The target was a phage tail protein from Actinomycetes, and the sequence used may represent only one of its domains.

Target sequence: MAFVHGKGTAVTIDGGDLSVYTNNVAFNRSADTHDVTTFGKGSKVYAAGLKDGTGTVSGIYDNTALVSPGAVLRPLVGAAAVQLVYMPEGAGTGKPVATVDVLVTGYEETAPVADMVTWSCSLQFSDDIADTVGV

The design began as a helical minibinder of 70 residues.

Starting sequence: SPEIARFYRRLREFRRHARRLRDPELRREFLEAADFYERQARRYLAQGNRRGAAQLAREFERMYRRLLRQ

The site on the target comprised a helical stretch running from G70 to L76 and loop residues D14 to G16, N63 to V67, A79 and A80. It offered nonpolar surface at L66, V67, A71, V72 and P75, exposed backbone groups, and opposite charges at D14 and R74. The binder faced it with its second and third helices. All structures, and all judgments of whether an edit helped or hurt binding, came from computation rather than measurement.

## Round 1: L67->I

Binder L67, in the third helix, lay against target L66. If L67->I were made, the prediction indicated, binding would be compromised. Isoleucine still reached L66, so the contacts did not explain the loss, although its branching near the backbone may have suited the helix less well. The edit was dropped.

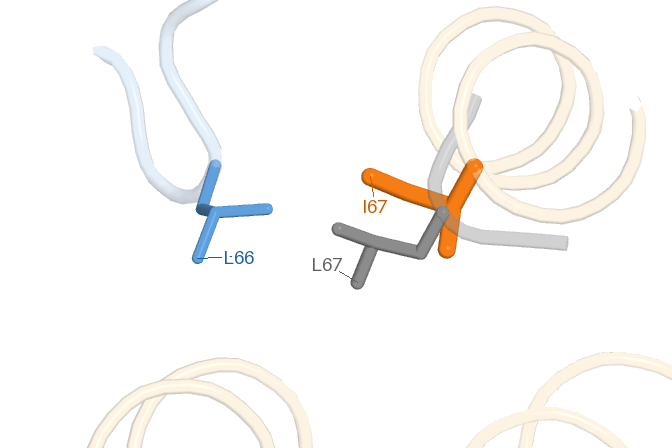
L67->I beside target L66, with the old side chain in gray, the new one in orange and target residues in blue. These views use one predicted model apiece and draw its polar contacts as dashes; the discussion ignores those that don't recur across predictions.

## Round 2: M63->A and R66->K

In the third helix, binder M63 rested on target L66, and binder R66 hydrogen-bonded to the backbone of target N63. The computed verdict on M63->A with R66->K was roughly neutral. Alanine only grazed L66, whereas lysine packed against it and bonded to the backbone of target N63, T64 and A65. These added contacts may have offset the shortened side chain. Neither edit was kept.

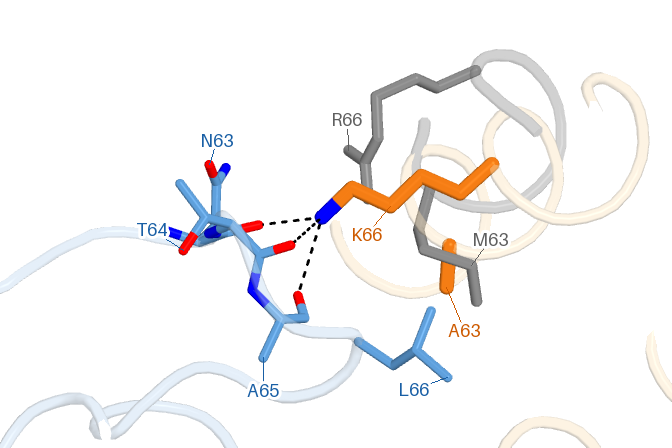
M63->A and R66->K near target N63, T64, A65 and L66, with the old binder superposed on the new pose.

## Round 3: Q55->I and L56->K

Binder Q55 and L56, neighbors in the third helix, touched target R74 and A71, respectively. Relative to the best design so far, Q55->I with L56->K greatly weakened the predicted association. No reliable bound arrangement emerged. Lysine may have been unwelcome near nonpolar surface and the positive R74, but its effect could not be separated from that of isoleucine. Both were discarded.

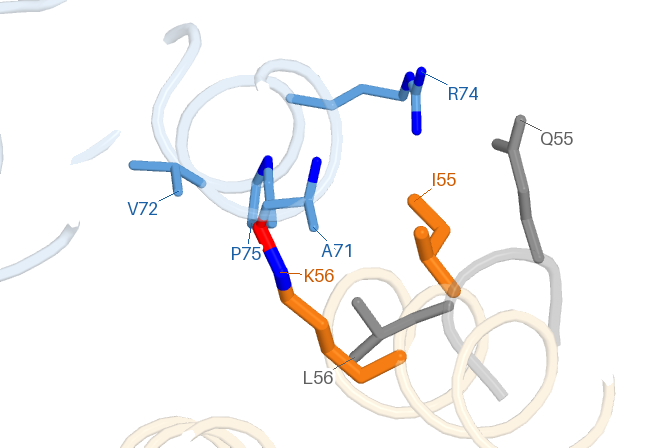
Q55->I and L56->K with target A71, V72, R74 and P75.

## Round 4: F30->M and Y44->L

In the second helix, binder F30 contacted target L66, and binder Y44 lay across target R74 and P75. Predicted affinity following F30->M and Y44->L turned out higher. Methionine retained L66, while leucine touched only P75. Binder Q40 exchanged its bonds to the backbone of target A71 and V72 for one to target D14, binder N49 and L56 reached P75, and binder R39 lost a backbone bond to D14. Replacing two rigid rings perhaps let the helix settle differently, though neither edit could be credited alone. Both were carried forward.

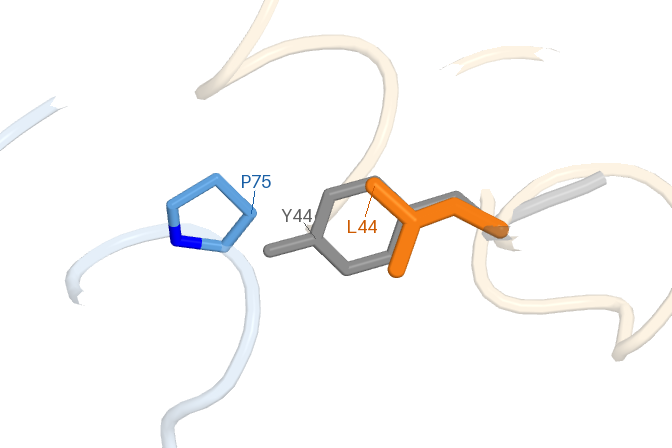
Y44->L beside target P75, with the old binder superposed on the new pose.

## Round 5: E29->H and R43->Q

Binder E29 only brushed target L66, while binder R43, further along the second helix, formed a salt bridge with target D14. With E29->H and R43->Q in place, binding would probably be severely compromised. The variant could not be placed on the target with confidence. Neutral glutamine cannot form a salt bridge, which was a plausible cause, although histidine may have contributed. The pair was rejected.

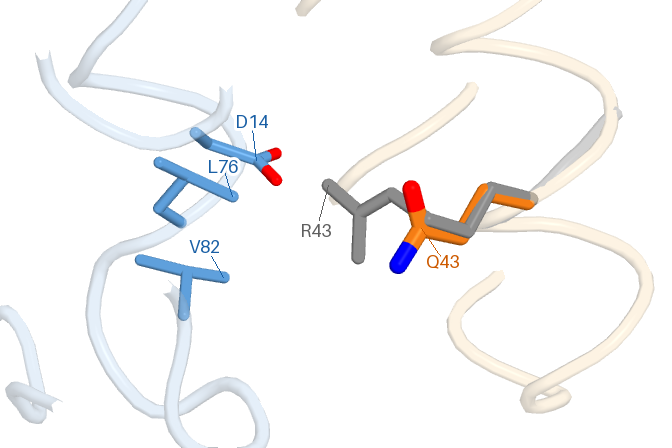
R43->Q near target D14, L76 and V82, with the variant overlaid on the earlier design's pose.

## Round 6: M63->A

Binder M63, still resting on target L66, was now edited alone. The computed verdict on M63->A was a large loss. Alanine scarcely reached L66. Binder Q40 also lost target D14, and binder N49 and L56 lost target P75, although binder R39 regained D14 and Y37 regained target V67. Methionine's long nonpolar chain probably helped seat the binder. The milder result in round 2 may have reflected compensation by lysine, but the designs also differed at binder positions 30 and 44. M63 was retained.

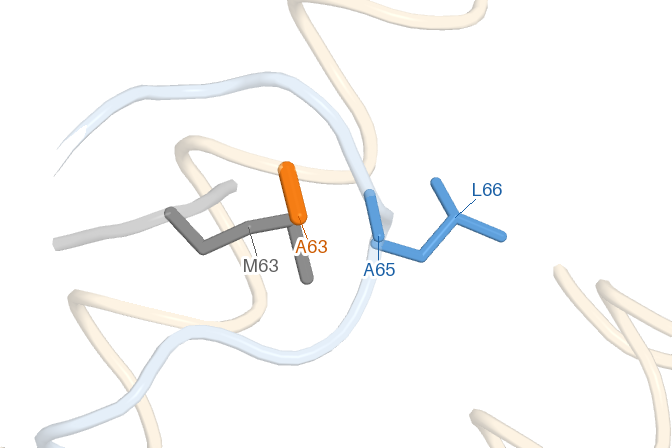
M63->A beside target A65 and L66.

## Round 7: R62->L

Binder R62, in the third helix, hydrogen-bonded to target Y61 and sat close to the like charge of target R74. Compared with the best design so far, R62->L weakened the modelled association. Leucine made no persistent target contact, and binder N49 lost its bond to the backbone of target P75. Relieving the charge repulsion apparently did not repay the lost hydrogen bonds, and arginine stayed.

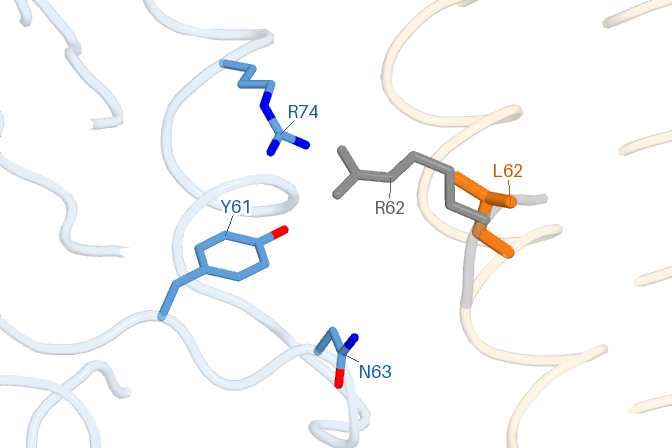
R62->L with target Y61, N63 and R74.

## Round 8: L56->S

Binder L56 at this stage packed against target P75. Expected affinity following L56->S turned out much higher. Serine still touched P75. Binder F36 gained contact with target G15, and binder Q40 gained both P75 and a bond to the backbone of target V72, while the bond from binder N49 to P75 disappeared. The smaller side chain probably allowed a closer fit, benefiting other binder residues. The edit was carried forward.

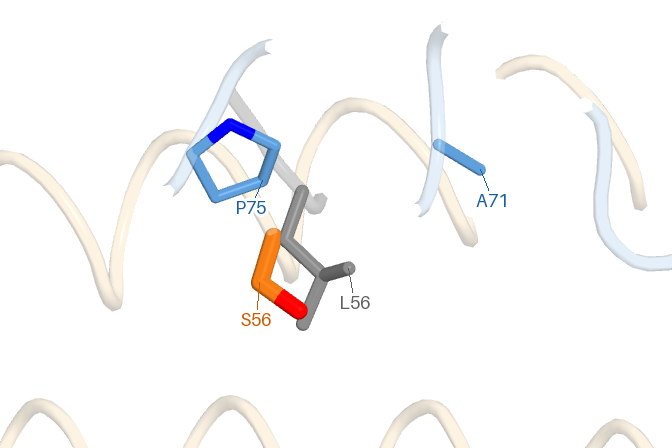
L56->S beside target A71 and P75.

## Round 9: Q40->N

From the second helix, binder Q40 hydrogen-bonded to target D14 and the backbone of V72, and lay against P75. If Q40->N were made, binding would probably be little changed. Asparagine bonded instead to the backbone of target A71. Binder R43 gained contacts with D14, binder F36 moved from target G15 and G16 to A71, and binder S56 lost P75. The shorter amide seemed to support a different but comparable network. Glutamine was kept.

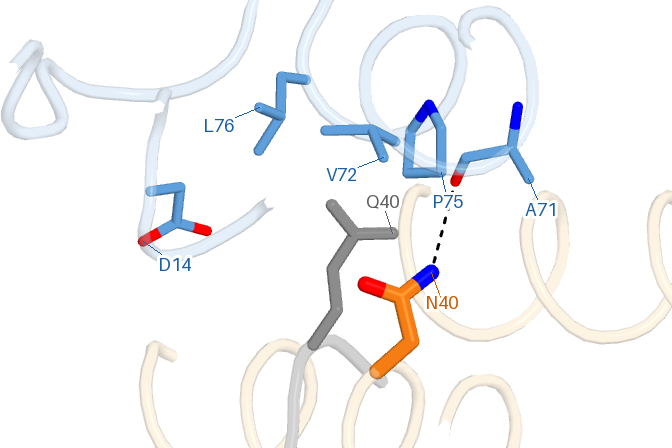
Q40->N among target D14, A71, V72, P75 and L76.

## Round 10: E29->D and Q40->E

Binder E29 lay at the margin of target L66, and binder Q40 linked target D14, V72 and P75. For E29->D with Q40->E, the computed verdict was a large loss. No dependable pose was found. Unlike glutamine or asparagine, a charged glutamate cannot donate hydrogen bonds and would repel D14. This was a likely explanation, but the edit at position 29 was not excluded. Neither was adopted.

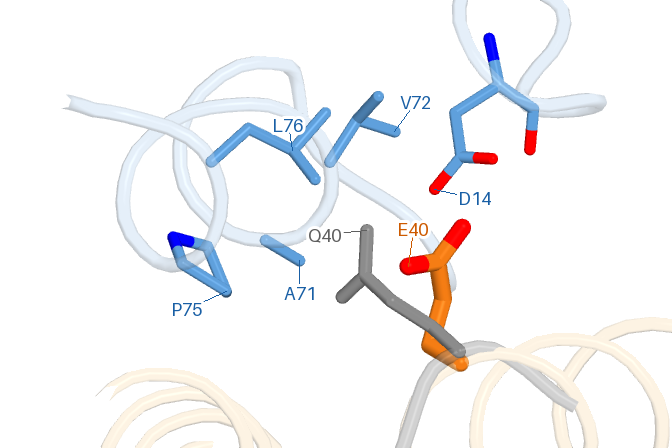
Q40->E among target D14, A71, V72, P75 and L76, with the variant overlaid on the earlier design's pose.

## Round 11: Q47->I and R66->E

Binder Q47, in the second helix, just reached target A80, while binder R66 lay against target N63 and bonded to the backbone of N63 and A65. Relative to the best design so far, Q47->I with R66->E sharply weakened the predicted association, leaving the bound position uncertain. Arginine and lysine can donate hydrogen bonds to backbone carbonyls, whereas glutamate cannot. The charge reversal was therefore a reasonable suspect, though it was not tested alone. Both edits were dropped.

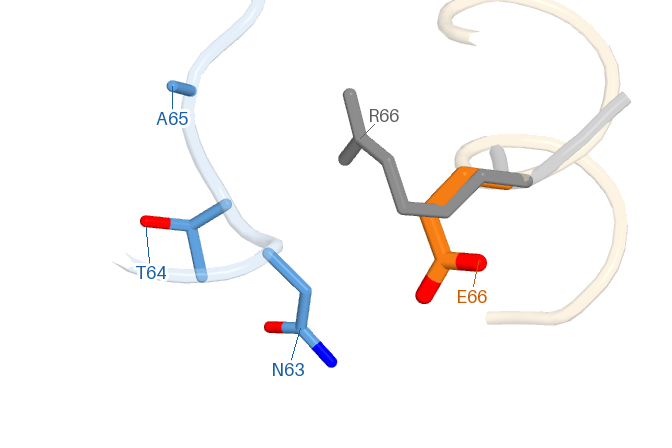
R66->E near target N63, T64 and A65, with the variant overlaid on the earlier design's pose.

## Round 12: N49->W and G52->V

Binder N49, in the loop between the second and third helices, grazed target A79, and binder G52, early in the third helix, grazed target P75. Modelled affinity following N49->W and G52->V turned out much lower, and no trustworthy complex was obtained. The added bulk may have crowded the target or distorted the binder's turn. Neither edit was retained.

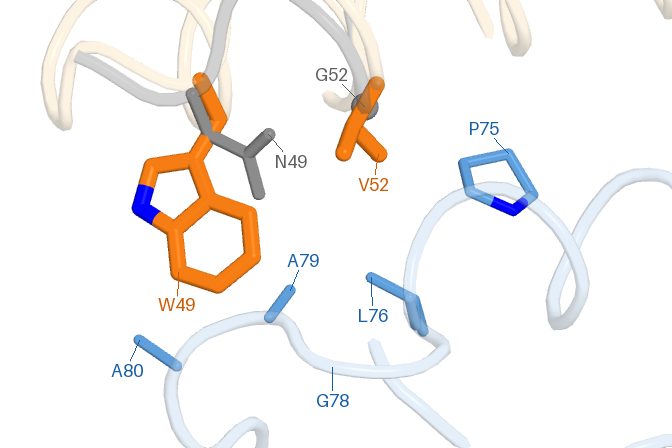
N49->W and G52->V near target P75, L76, G78, A79 and A80, with the variant overlaid on the earlier design's pose.

## Round 13: F36->G and L67->V

The ring of binder F36, in the second helix, covered target G15, G16, V67 and V72, while binder L67 now made only marginal contact with target L66. Were F36->G and L67->V made, binding would be expected to suffer badly. The variant had no well-defined placement. Glycine removed a broad packing surface and may have loosened the helix, although valine could have added to the damage. The pair was discarded.

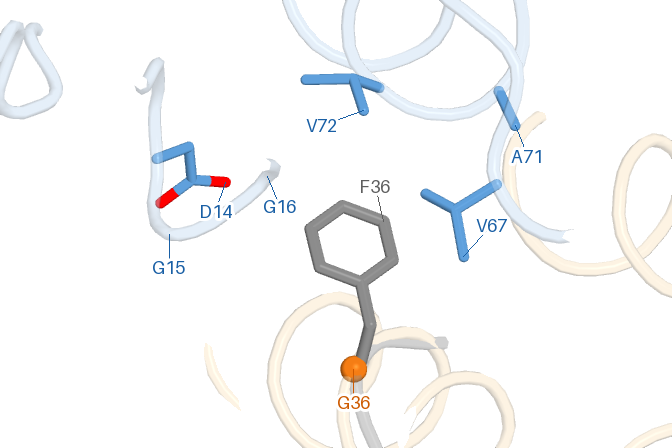
F36->G with target D14, G15, G16, V67, A71 and V72, with the variant overlaid on the earlier design's pose.

## Round 14: R43->A

Binder R43 held its salt bridge with target D14. The computed verdict on R43->A was a large loss, with no convincing bound arrangement. As a single edit, this isolated the importance of the arginine and suggested that losing the charge pair could also account for round 5. R43 was retained.

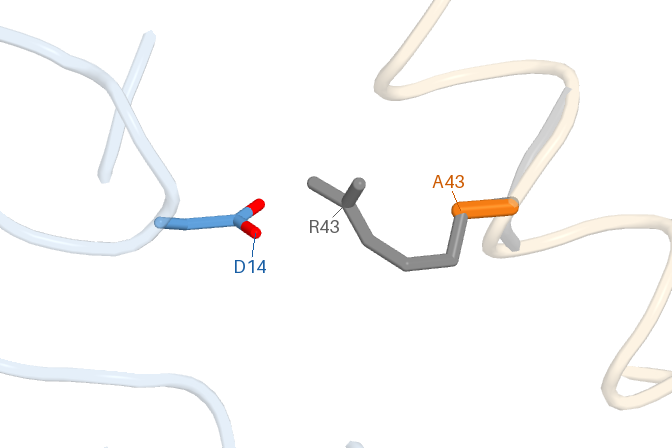
R43->A beside target D14, with the variant overlaid on the earlier design's pose.

## Round 15: F36->I

Binder F36 spanned target G15, G16, V67 and V72. Against the best design so far, F36->I greatly weakened the predicted association. Isoleucine reached only V67, and binder Q40 lost its bond to target D14. Nonpolar character alone thus seemed insufficient, probably because a flat ring can lie over glycine backbone and reach both valines. Phenylalanine stayed.

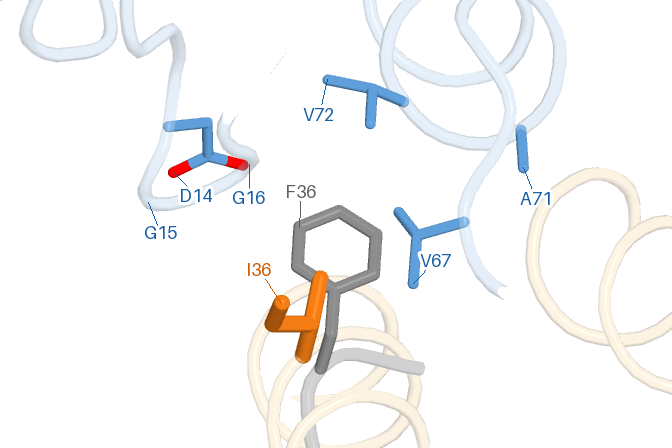
F36->I with target D14, G15, G16, V67, A71 and V72.

## Round 16: S56->M

Binder S56 sat against target P75. Predicted affinity following S56->M turned out lower. Methionine still touched P75, but binder F36 lost target G15, and binder Q40 lost P75 and the backbone of target V72. These were the very contacts gained in round 8, supporting the inference that a large side chain here hindered a close fit. Serine was kept.

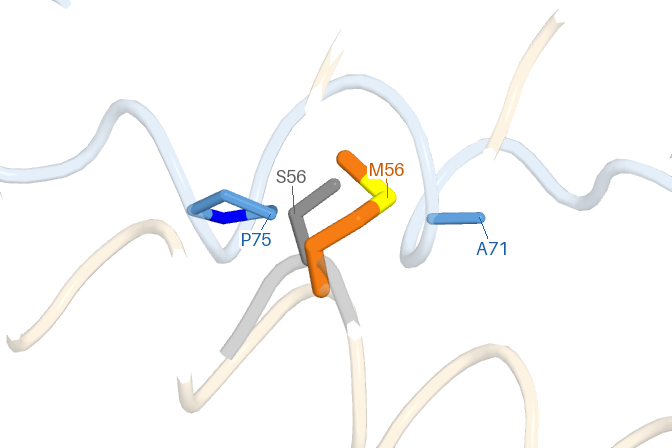
S56->M beside target A71 and P75.

## The resulting design

The best design overall carried F30->M, Y44->L and L56->S. It was predicted to bind far better than the starting design, and its interface was modelled with confidence.

Final sequence: SPEIARFYRRLREFRRHARRLRDPELRREMLEAADFYERQARRLLAQGNRRGAAQSAREFERMYRRLLRQ

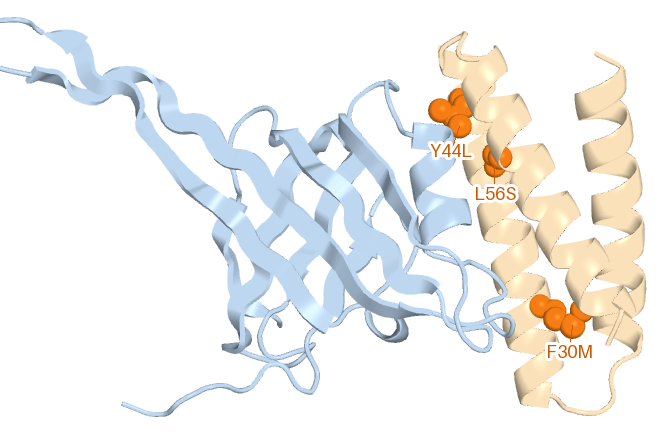
The final complex, with the target in pale blue, the binder in pale orange and the side chains that differ from the start as orange spheres.

## What the predictions favored

On the binder's second helix, the predictions favored an aromatic ring at position 36 over target G15, G16, V67 and V72, arginine at 43 paired with target D14, and a neutral amide at 40. Binder A33 and Y37, never varied, added contacts around target L66. Methionine at 30 and leucine at 44 were supported only as a pair.

On the third helix, they favored a small residue at 56 against target P75, methionine at 63 against target L66, and a positive hydrogen-bond donor at 66 facing the backbone of target N63 to A65. Arginine was preferred to leucine at 62, and leucine to isoleucine at 67. Binder Q55 and E59 lay against target R74 and P75, with the unvaried E59 forming a salt bridge to R74.

The clearest things to avoid were removing the ring at binder position 36 or the arginine at 43, shortening 63 on its own, and enlarging 56. Acidic residues at 40 or 66 and added bulk at 49 and 52 also appeared unfavorable, although that evidence came only from paired edits.